# Mutating a nanobody against the phosphocarrier protein HPr

The starting design is a nanobody that sits against a largely helical face of HPr, a phosphocarrier protein from Planctomycetota. Every structure and every verdict on binding here comes from computation, not experiment.

Target: MPDDLEQAQREVVITNRQGLHARPVMKFVDLAMQYPCEVSVINGQQRADGKSPMEMMLLVGVPGTRLTLHARGERAAAALEALAQLIDSKFGED

Starting design: QVQLQESGGGLVQAGGSLRLTCALSERTFNIADMGWFRQPPGKEREFVASLIERTGILHYTDSVKGRFTISRDNAENTLYLQMNSLKTEDTAVYYCAALIYDADTGGDFSLYWGQGTQVTVSS

Modelled complex:
């Protein structure tokens, strides 16, 4: 059984041409919702709950933007690996 | 065409209350998320509260937890923000927003914004 104190952190870069617009945000949120852990997305001073479409939509994510993904709780590392793969595949765009 | 119109802003003394209203111009069936944002003077727009339509889950920024309540009246096609125990730091233009399925894009969502309503909290 995974430890509820599990934490993971990962840096990713937005590389799809349109950046973090509504469609990538919804894909990110839907994937994050499949995991029981808390997910946060950090861009410098901006922070968003990765399970909240509205918070994610306010987060600035133009191409080239570096984001820190943080997860805490059950399956945190698995969640971040899945989310990083989604980002690295350019959200299925381009 | 979906339009969002905020009302209920105004001048209020610290410790007071206001209720903001956001009216949607037409019935909208495919709302994913609705929320409130604010832009304090000289600052960037920031998240306040949201309601995820498909789950009913509510989110609040930490500075408003316990003081603000987001709610929706589907019969009136209206979103509310009840603001209690107002502080001078709550002074901002408040915006309603909705994330709505855009049938013209074949399954993409679009973010719609209202024009904003001014809230001013005096000491």
């Amino acid at each position: 059984m995974p430890d509820d104190l599990e934490q993971a952190q990962r840096e990713v870069v937005i590389t799809n041409r349109q950046g973090l617009h509504a469609r990538p945000v919804m894909k990110f949120v839907d994937l994050a919702m499949q995991y029981p852990c808390e997910v946060s997305v950090i861009n410098g001073q901006q922070r968003a709950d990765g399970k909240s479409p509205m918070e994610m939509m306010l987060l600035v994510g133009v191409p080239g933007t570096r984001l820190t993904l943080h997860a805490r709780g059950e399956r945190a590392a698995a969640a971040l690996e899945a989310l990083a793969q989604l980002i690295d595949s350019k959200f299925g765009e381009d | 065409q979906v339009q969002l119109q905020e009302s209920g802003g105004g001048l209020v003394q610290a410790g007071g209350s206001l209720r903001l209203t956001c009216a949607l111009s037409e019935r909208t069936f495919n709302i994913a998320d609705m929320g409130w944002f604010r832009q304090p003077p000289g600052k960037e727009r920031e998240f306040v509260a949201s309601l995820i339509e498909r789950t009913g889950i509510l989110h609040y920024t930490d500075s408003v937890k316990g003081r603000f309540t987001i709610s929706r009246d589907n019969a009136e096609n209206t979103l509310y923000l009840q603001m209690n125990s107002l502080k001078t730091e709550d002074t901002a233009v408040y915006y309603c927003a909705a994330l709505i399925y855009d049938a013209d894009t074949g399954g993409d969502f679009s973010l719609y914004w209202g024009q904003g309503t001014q809230v001013t909290v005096s000491s």

Residues are numbered sequentially along each chain, not by an antibody scheme. Target Met54 lies at the center, surrounded by binder Asp33 in CDR1, Phe37 and Phe47 in the framework, Ser50 in CDR2, and Ala97 and Leu111 in CDR3. Farther out, binder Arg54 forms a salt bridge with target Asp30, while binder Asp108 and Phe109 meet target Arg23 and Met26, respectively. Each mutation is made on the baseline, the best design so far.

## Ser110Tyr

Q: What happens when binder Ser110, in CDR3, becomes tyrosine?

A: The design scores level with the baseline and is set aside. Neither side chain keeps a steady hold on the target. Binder Ala97 and Phe109 lose their contacts with target Met54 and Met26, at no apparent net cost.

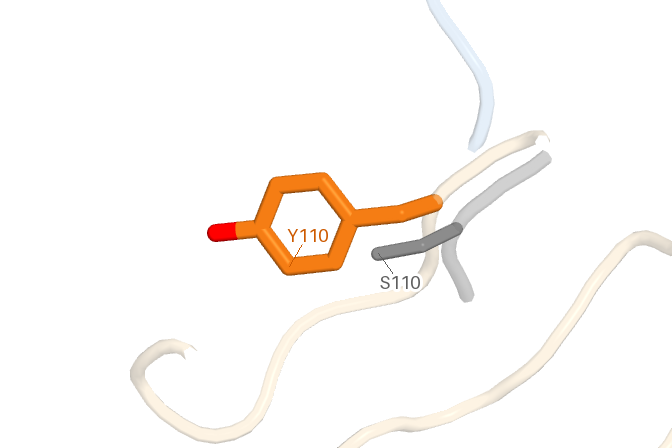
Ser110Tyr, with the old side chain gray and the new one orange; target residues, blue in close-ups, are too distant to appear here. Throughout, dashed lines are the polar contacts of just the one model drawn; the discussion ignores those that don't recur across predictions.

## Asp33Phe

Q: How does phenylalanine fare in place of binder Asp33?

A: It scores far below the baseline. Aspartate rests against target Pro53 and Met54 and hydrogen-bonds to the Met54 backbone, whereas the mutant cannot be placed reliably. The ring may be too bulky for this space.

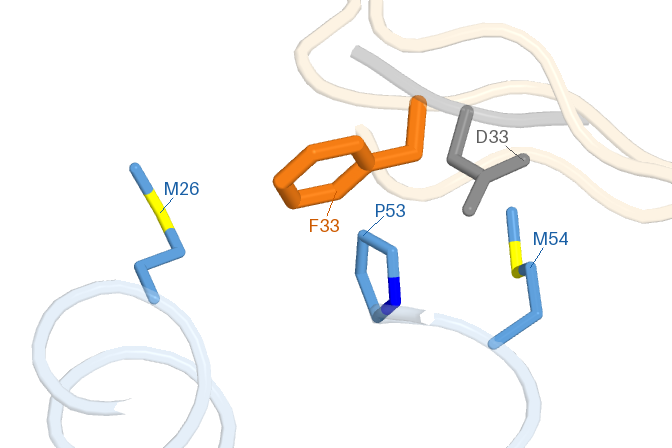
Asp33Phe beside target Met26, Pro53 and Met54.

## Asp33Tyr

Q: What about tyrosine at the same position?

A: This design also scores far below the baseline, and its pose is uncertain. Tyrosine offers a hydroxyl for hydrogen bonding, but at the end of a large ring that probably crowds target Pro53 and Met54.

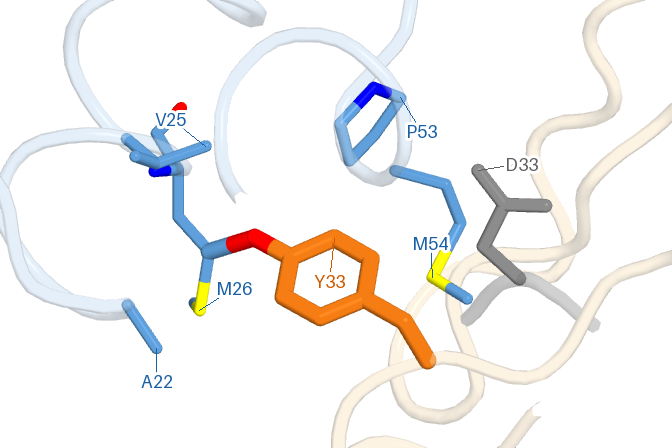
Asp33Tyr with target Ala22, Val25, Met26, Pro53 and Met54.

## Asp33Glu

Q: And if binder Asp33 becomes glutamate?

A: The design scores below the baseline, so aspartate stays. Glutamate keeps the charge and adds only a methylene, yet no dependable pose emerges. Together with the aromatic mutations, this suggests little room for a longer side chain.

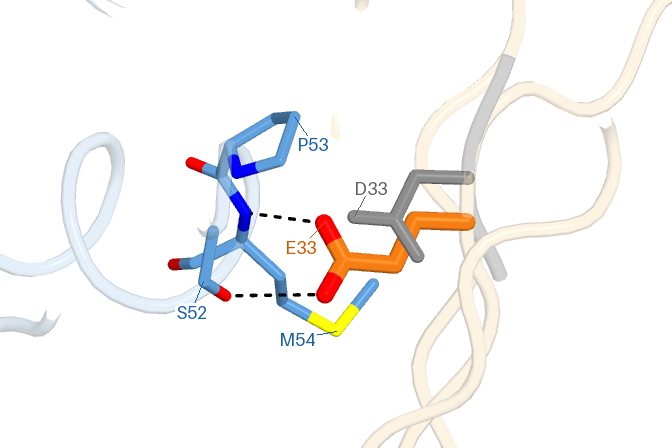
Asp33Glu near target Ser52, Pro53 and Met54.

## Leu99Ile

Q: What follows from exchanging binder Leu99, in CDR3, for its isomer isoleucine?

A: The design scores above the baseline and replaces it. Leucine only grazes target Ala22, Met26, Pro53 and Met54, while isoleucine settles against Met26, Pro53, Met54 and Met57. Branching nearer the backbone seems to fit this nonpolar patch more closely. Elsewhere, binder Phe109 gains contact with target Ala22, and binder Asp108 loses its hydrogen bond to the target Arg23 backbone.

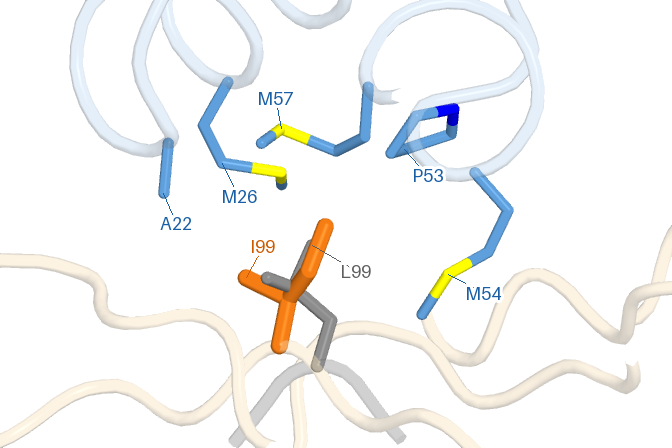
Leu99Ile among target Ala22, Met26, Pro53, Met54 and Met57.

## Ile99Thr

Q: How does threonine compare with the binder's new Ile99?

A: It scores far below the baseline, and isoleucine is kept. The fit against target Met26, Pro53, Met54 and Met57 gives way to an uncertain pose. Threonine branches at the same carbon but is smaller and polar, so the patch likely needs hydrocarbon bulk as well as shape.

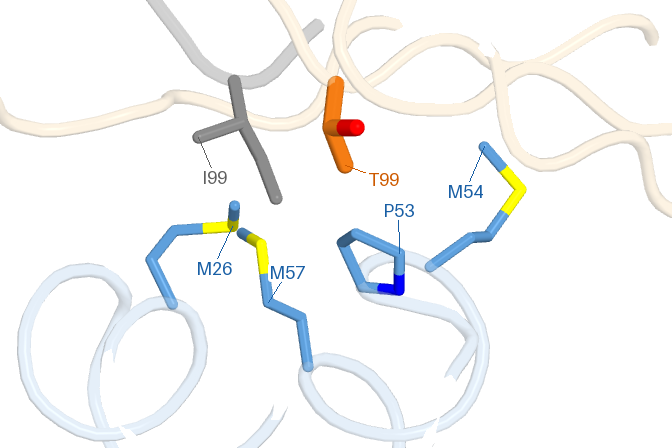
Ile99Thr with target Met26, Pro53, Met54 and Met57.

## Ser110Arg

Q: What does arginine do in place of binder Ser110?

A: The score is about unchanged, and serine remains. Both residues merely brush target Ala22, which probably leaves the added charge with little to act on.

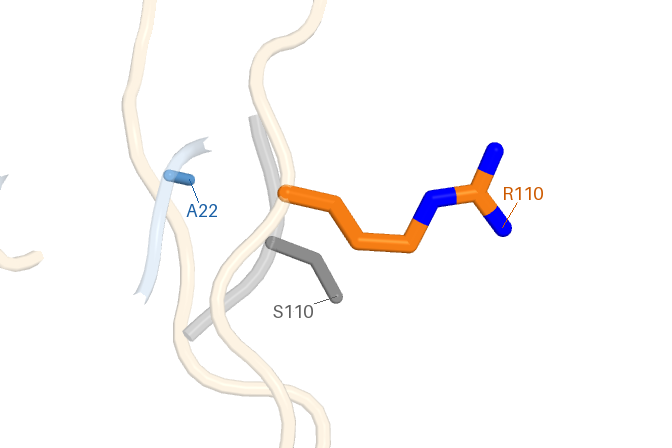
Ser110Arg near target Ala22.

## Ile52Val

Q: What is the effect of shortening binder Ile52, in CDR2, to valine?

A: The design scores on a par with the baseline and is not adopted. Isoleucine lies against target Pro53, whereas valine only skims Met33, Lys51 and Pro53. The closer contact appears to contribute little.

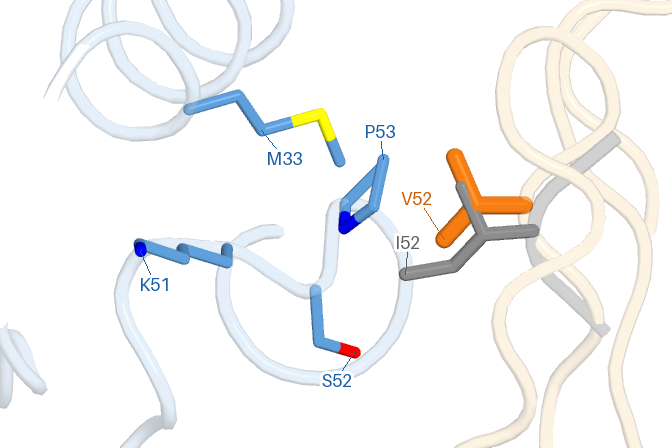
Ile52Val with target Met33, Lys51, Ser52 and Pro53.

## Ser50Arg

Q: How does the design respond to arginine at binder Ser50?

A: It scores far below the baseline. Serine sits directly against target Met54, and with arginine the complex has no trustworthy arrangement. A long, charged side chain is probably hard to accommodate so near the center.

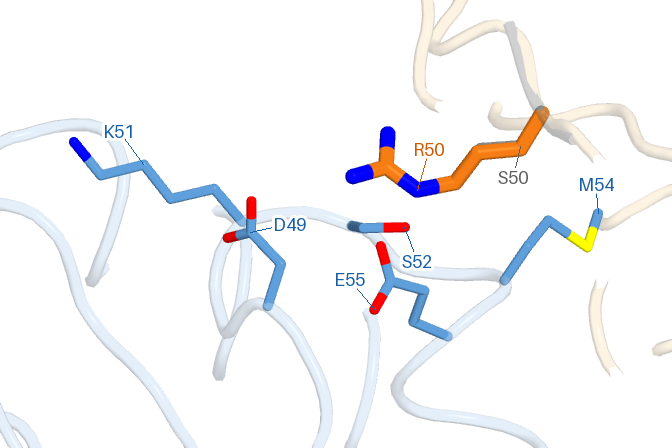
Ser50Arg, laid onto the earlier design's pose, with target Asp49, Lys51, Ser52, Met54 and Glu55.

## Ala98Ile

Q: What if binder Ala98, in CDR3, grows into isoleucine?

A: The mutant scores below the baseline and is dropped. Isoleucine, like alanine, hardly reaches target Met54, and binder Leu111 loses its contact with that methionine. The extra bulk may disturb neighboring side chains while adding nothing useful itself.

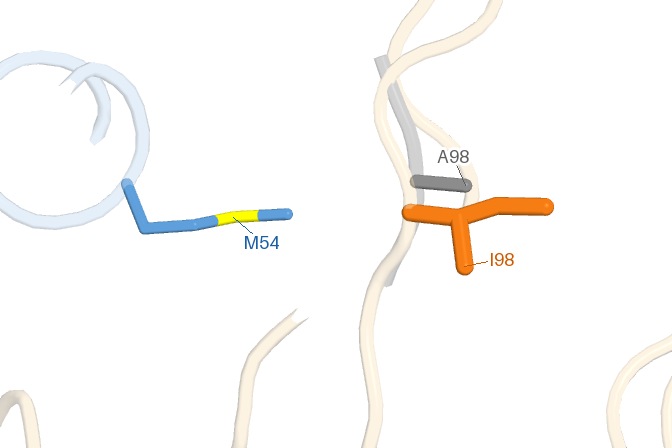
Ala98Ile near target Met54.

## Ser50Ala

Q: What comes of turning binder Ser50 into alanine?

A: The design scores far below the baseline, so serine is retained. Removing just the hydroxyl beside target Met54 leaves the pose unresolved. Small size alone thus seems insufficient, though the contacts do not reveal what the hydroxyl does.

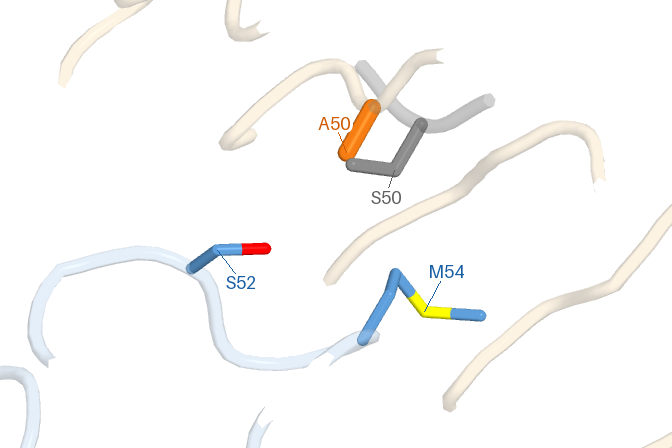
Ser50Ala beside target Ser52 and Met54.

## Phe109Tyr

Q: How does tyrosine perform in place of binder Phe109, in CDR3?

A: It scores above the baseline and is carried forward with Ile99. The ring keeps its contacts with target Ala22 and Met26 and now also meets Arg23. A ring with a polar tip plausibly suits this border between nonpolar and charged surface.

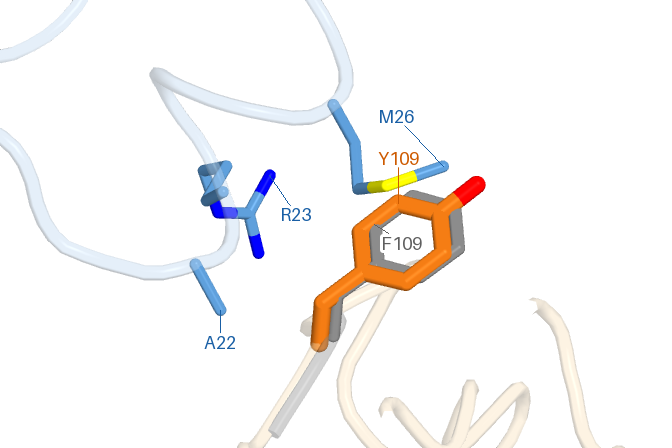
Phe109Tyr with target Ala22, Arg23 and Met26.

## Arg54Tyr

Q: What happens when binder Arg54, in CDR2, becomes tyrosine?

A: This design scores below the baseline, and arginine stays. The salt bridge to target Asp30 is reduced to a glancing contact. A likely reason for the drop is that neutral tyrosine cannot complement the carboxylate's charge.

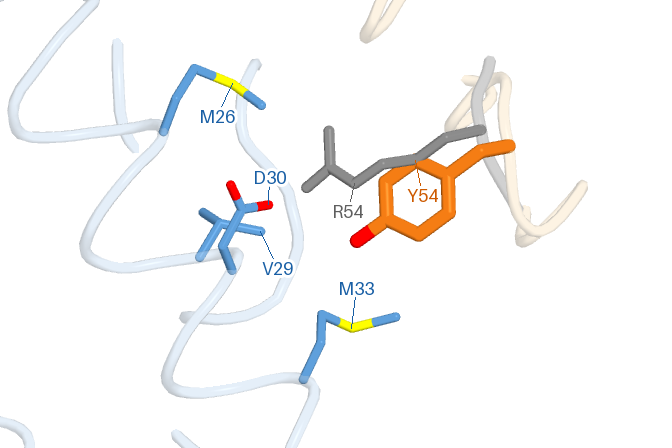
Arg54Tyr with target Met26, Val29, Asp30 and Met33.

## Asp33Val

Q: How does valine fare in place of binder Asp33?

A: It scores far above the baseline, and this design becomes the new one. In the preceding baseline, aspartate touches target Pro53 and Met54 but no longer shows its original hydrogen bond. Valine keeps both neighbors and adds Met26, although binder Ile99 loses contact with target Pro53. The site appears to prefer a compact nonpolar residue, which would also explain the results for the larger phenylalanine, tyrosine and glutamate.

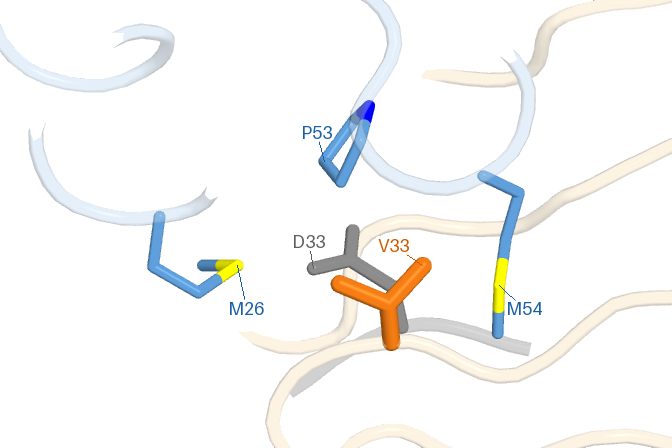
Asp33Val beside target Met26, Pro53 and Met54.

## Ala32Arg

Q: What does arginine bring to binder Ala32, next door in CDR1?

A: The design scores about even with the baseline and is not kept. Either residue makes only faint contact with target Met26. The salt bridge from binder Arg54 to target Asp30 disappears, which suggests that it is not essential in every setting.

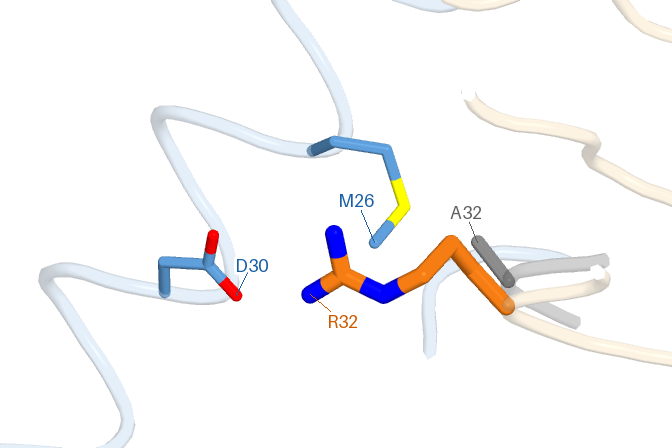
Ala32Arg near target Met26 and Asp30.

## Met34Val

Q: What is the result of replacing binder Met34, also in CDR1, with valine?

A: The score holds roughly steady, and the baseline stands. Both side chains scarcely meet target Met54, so this position probably has little direct role at the interface.

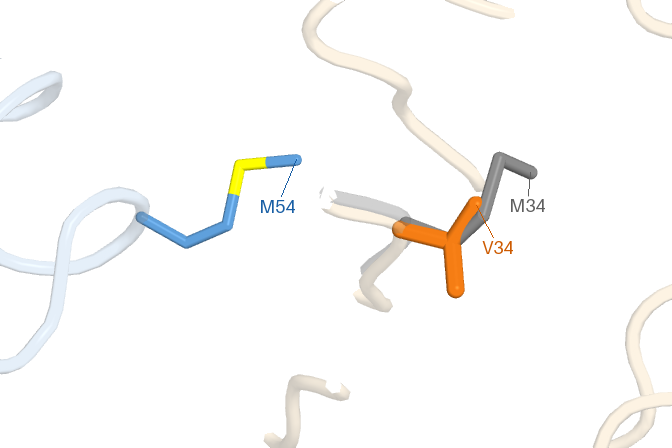
Met34Val near target Met54.

## Ser50Phe

Q: How does phenylalanine do at binder Ser50?

A: It scores far below the baseline and is discarded. Serine nestles against target Met54, but the mutant finds no reliable placement. Aromatic rings often pair well with methionine, yet here there is presumably no space for one.

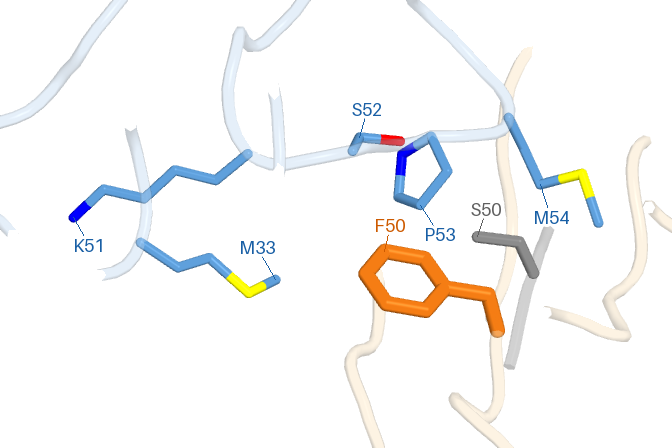
Ser50Phe with target Met33, Lys51, Ser52, Pro53 and Met54.

## Asp108Ser

Q: What if binder Asp108, in CDR3, becomes serine?

A: The design scores level with the baseline, which keeps its aspartate. By now Asp108 both leans on target Arg23 and forms a salt bridge with it, while serine only just reaches it. The charge pair may gain little over each partner's interaction with water.

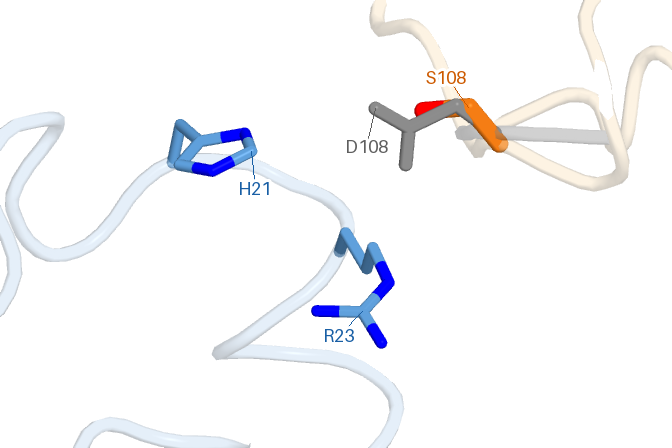
Asp108Ser near target His21 and Arg23.

## Asp33Val, Leu99Ile and Phe109Tyr together

The best design carries these three mutations and scores far above the starting design, with a confidently predicted interface.

Final design: QVQLQESGGGLVQAGGSLRLTCALSERTFNIAVMGWFRQPPGKEREFVASLIERTGILHYTDSVKGRFTISRDNAENTLYLQMNSLKTEDTAVYYCAAIIYDADTGGDYSLYWGQGTQVTVSS

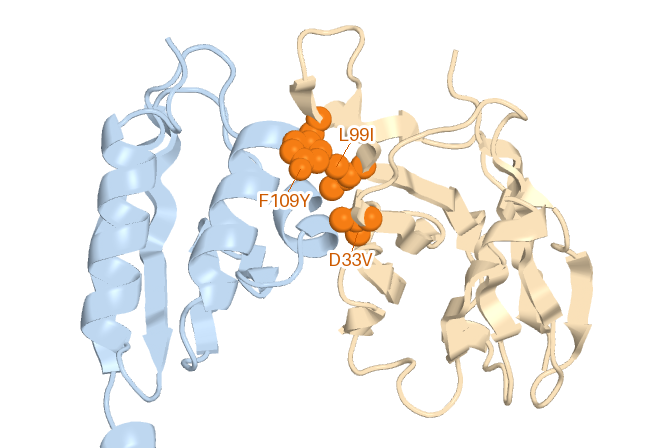
The whole final complex, with the target pale blue, the binder pale orange and the side chains that differ from the start as orange spheres.

## What this target wants from a binder

The predictions favor a close nonpolar fit around target Met54 and nearby Met26, Pro53 and Met57. On the binder, that means compact valine at 33 and isoleucine at 99, alongside Phe37, Phe47, Ala97 and Leu111, which contact the patch but are untested by mutation. Binder position 50 favors serine over both smaller and larger replacements.

At the edge, the predictions favor binder Tyr109 against target Ala22, Arg23 and Met26, and arginine over tyrosine at binder position 54, opposite target Asp30. Salt bridges seem secondary, since each can be lost in a design that scores level. The mutations tried at binder positions 32, 34, 52, 108 and 110 make little difference.

For predicted binding, the changes to avoid in the binder are long or aromatic side chains at 33, replacement of Ser50, added bulk at 98, and a small polar residue at 99.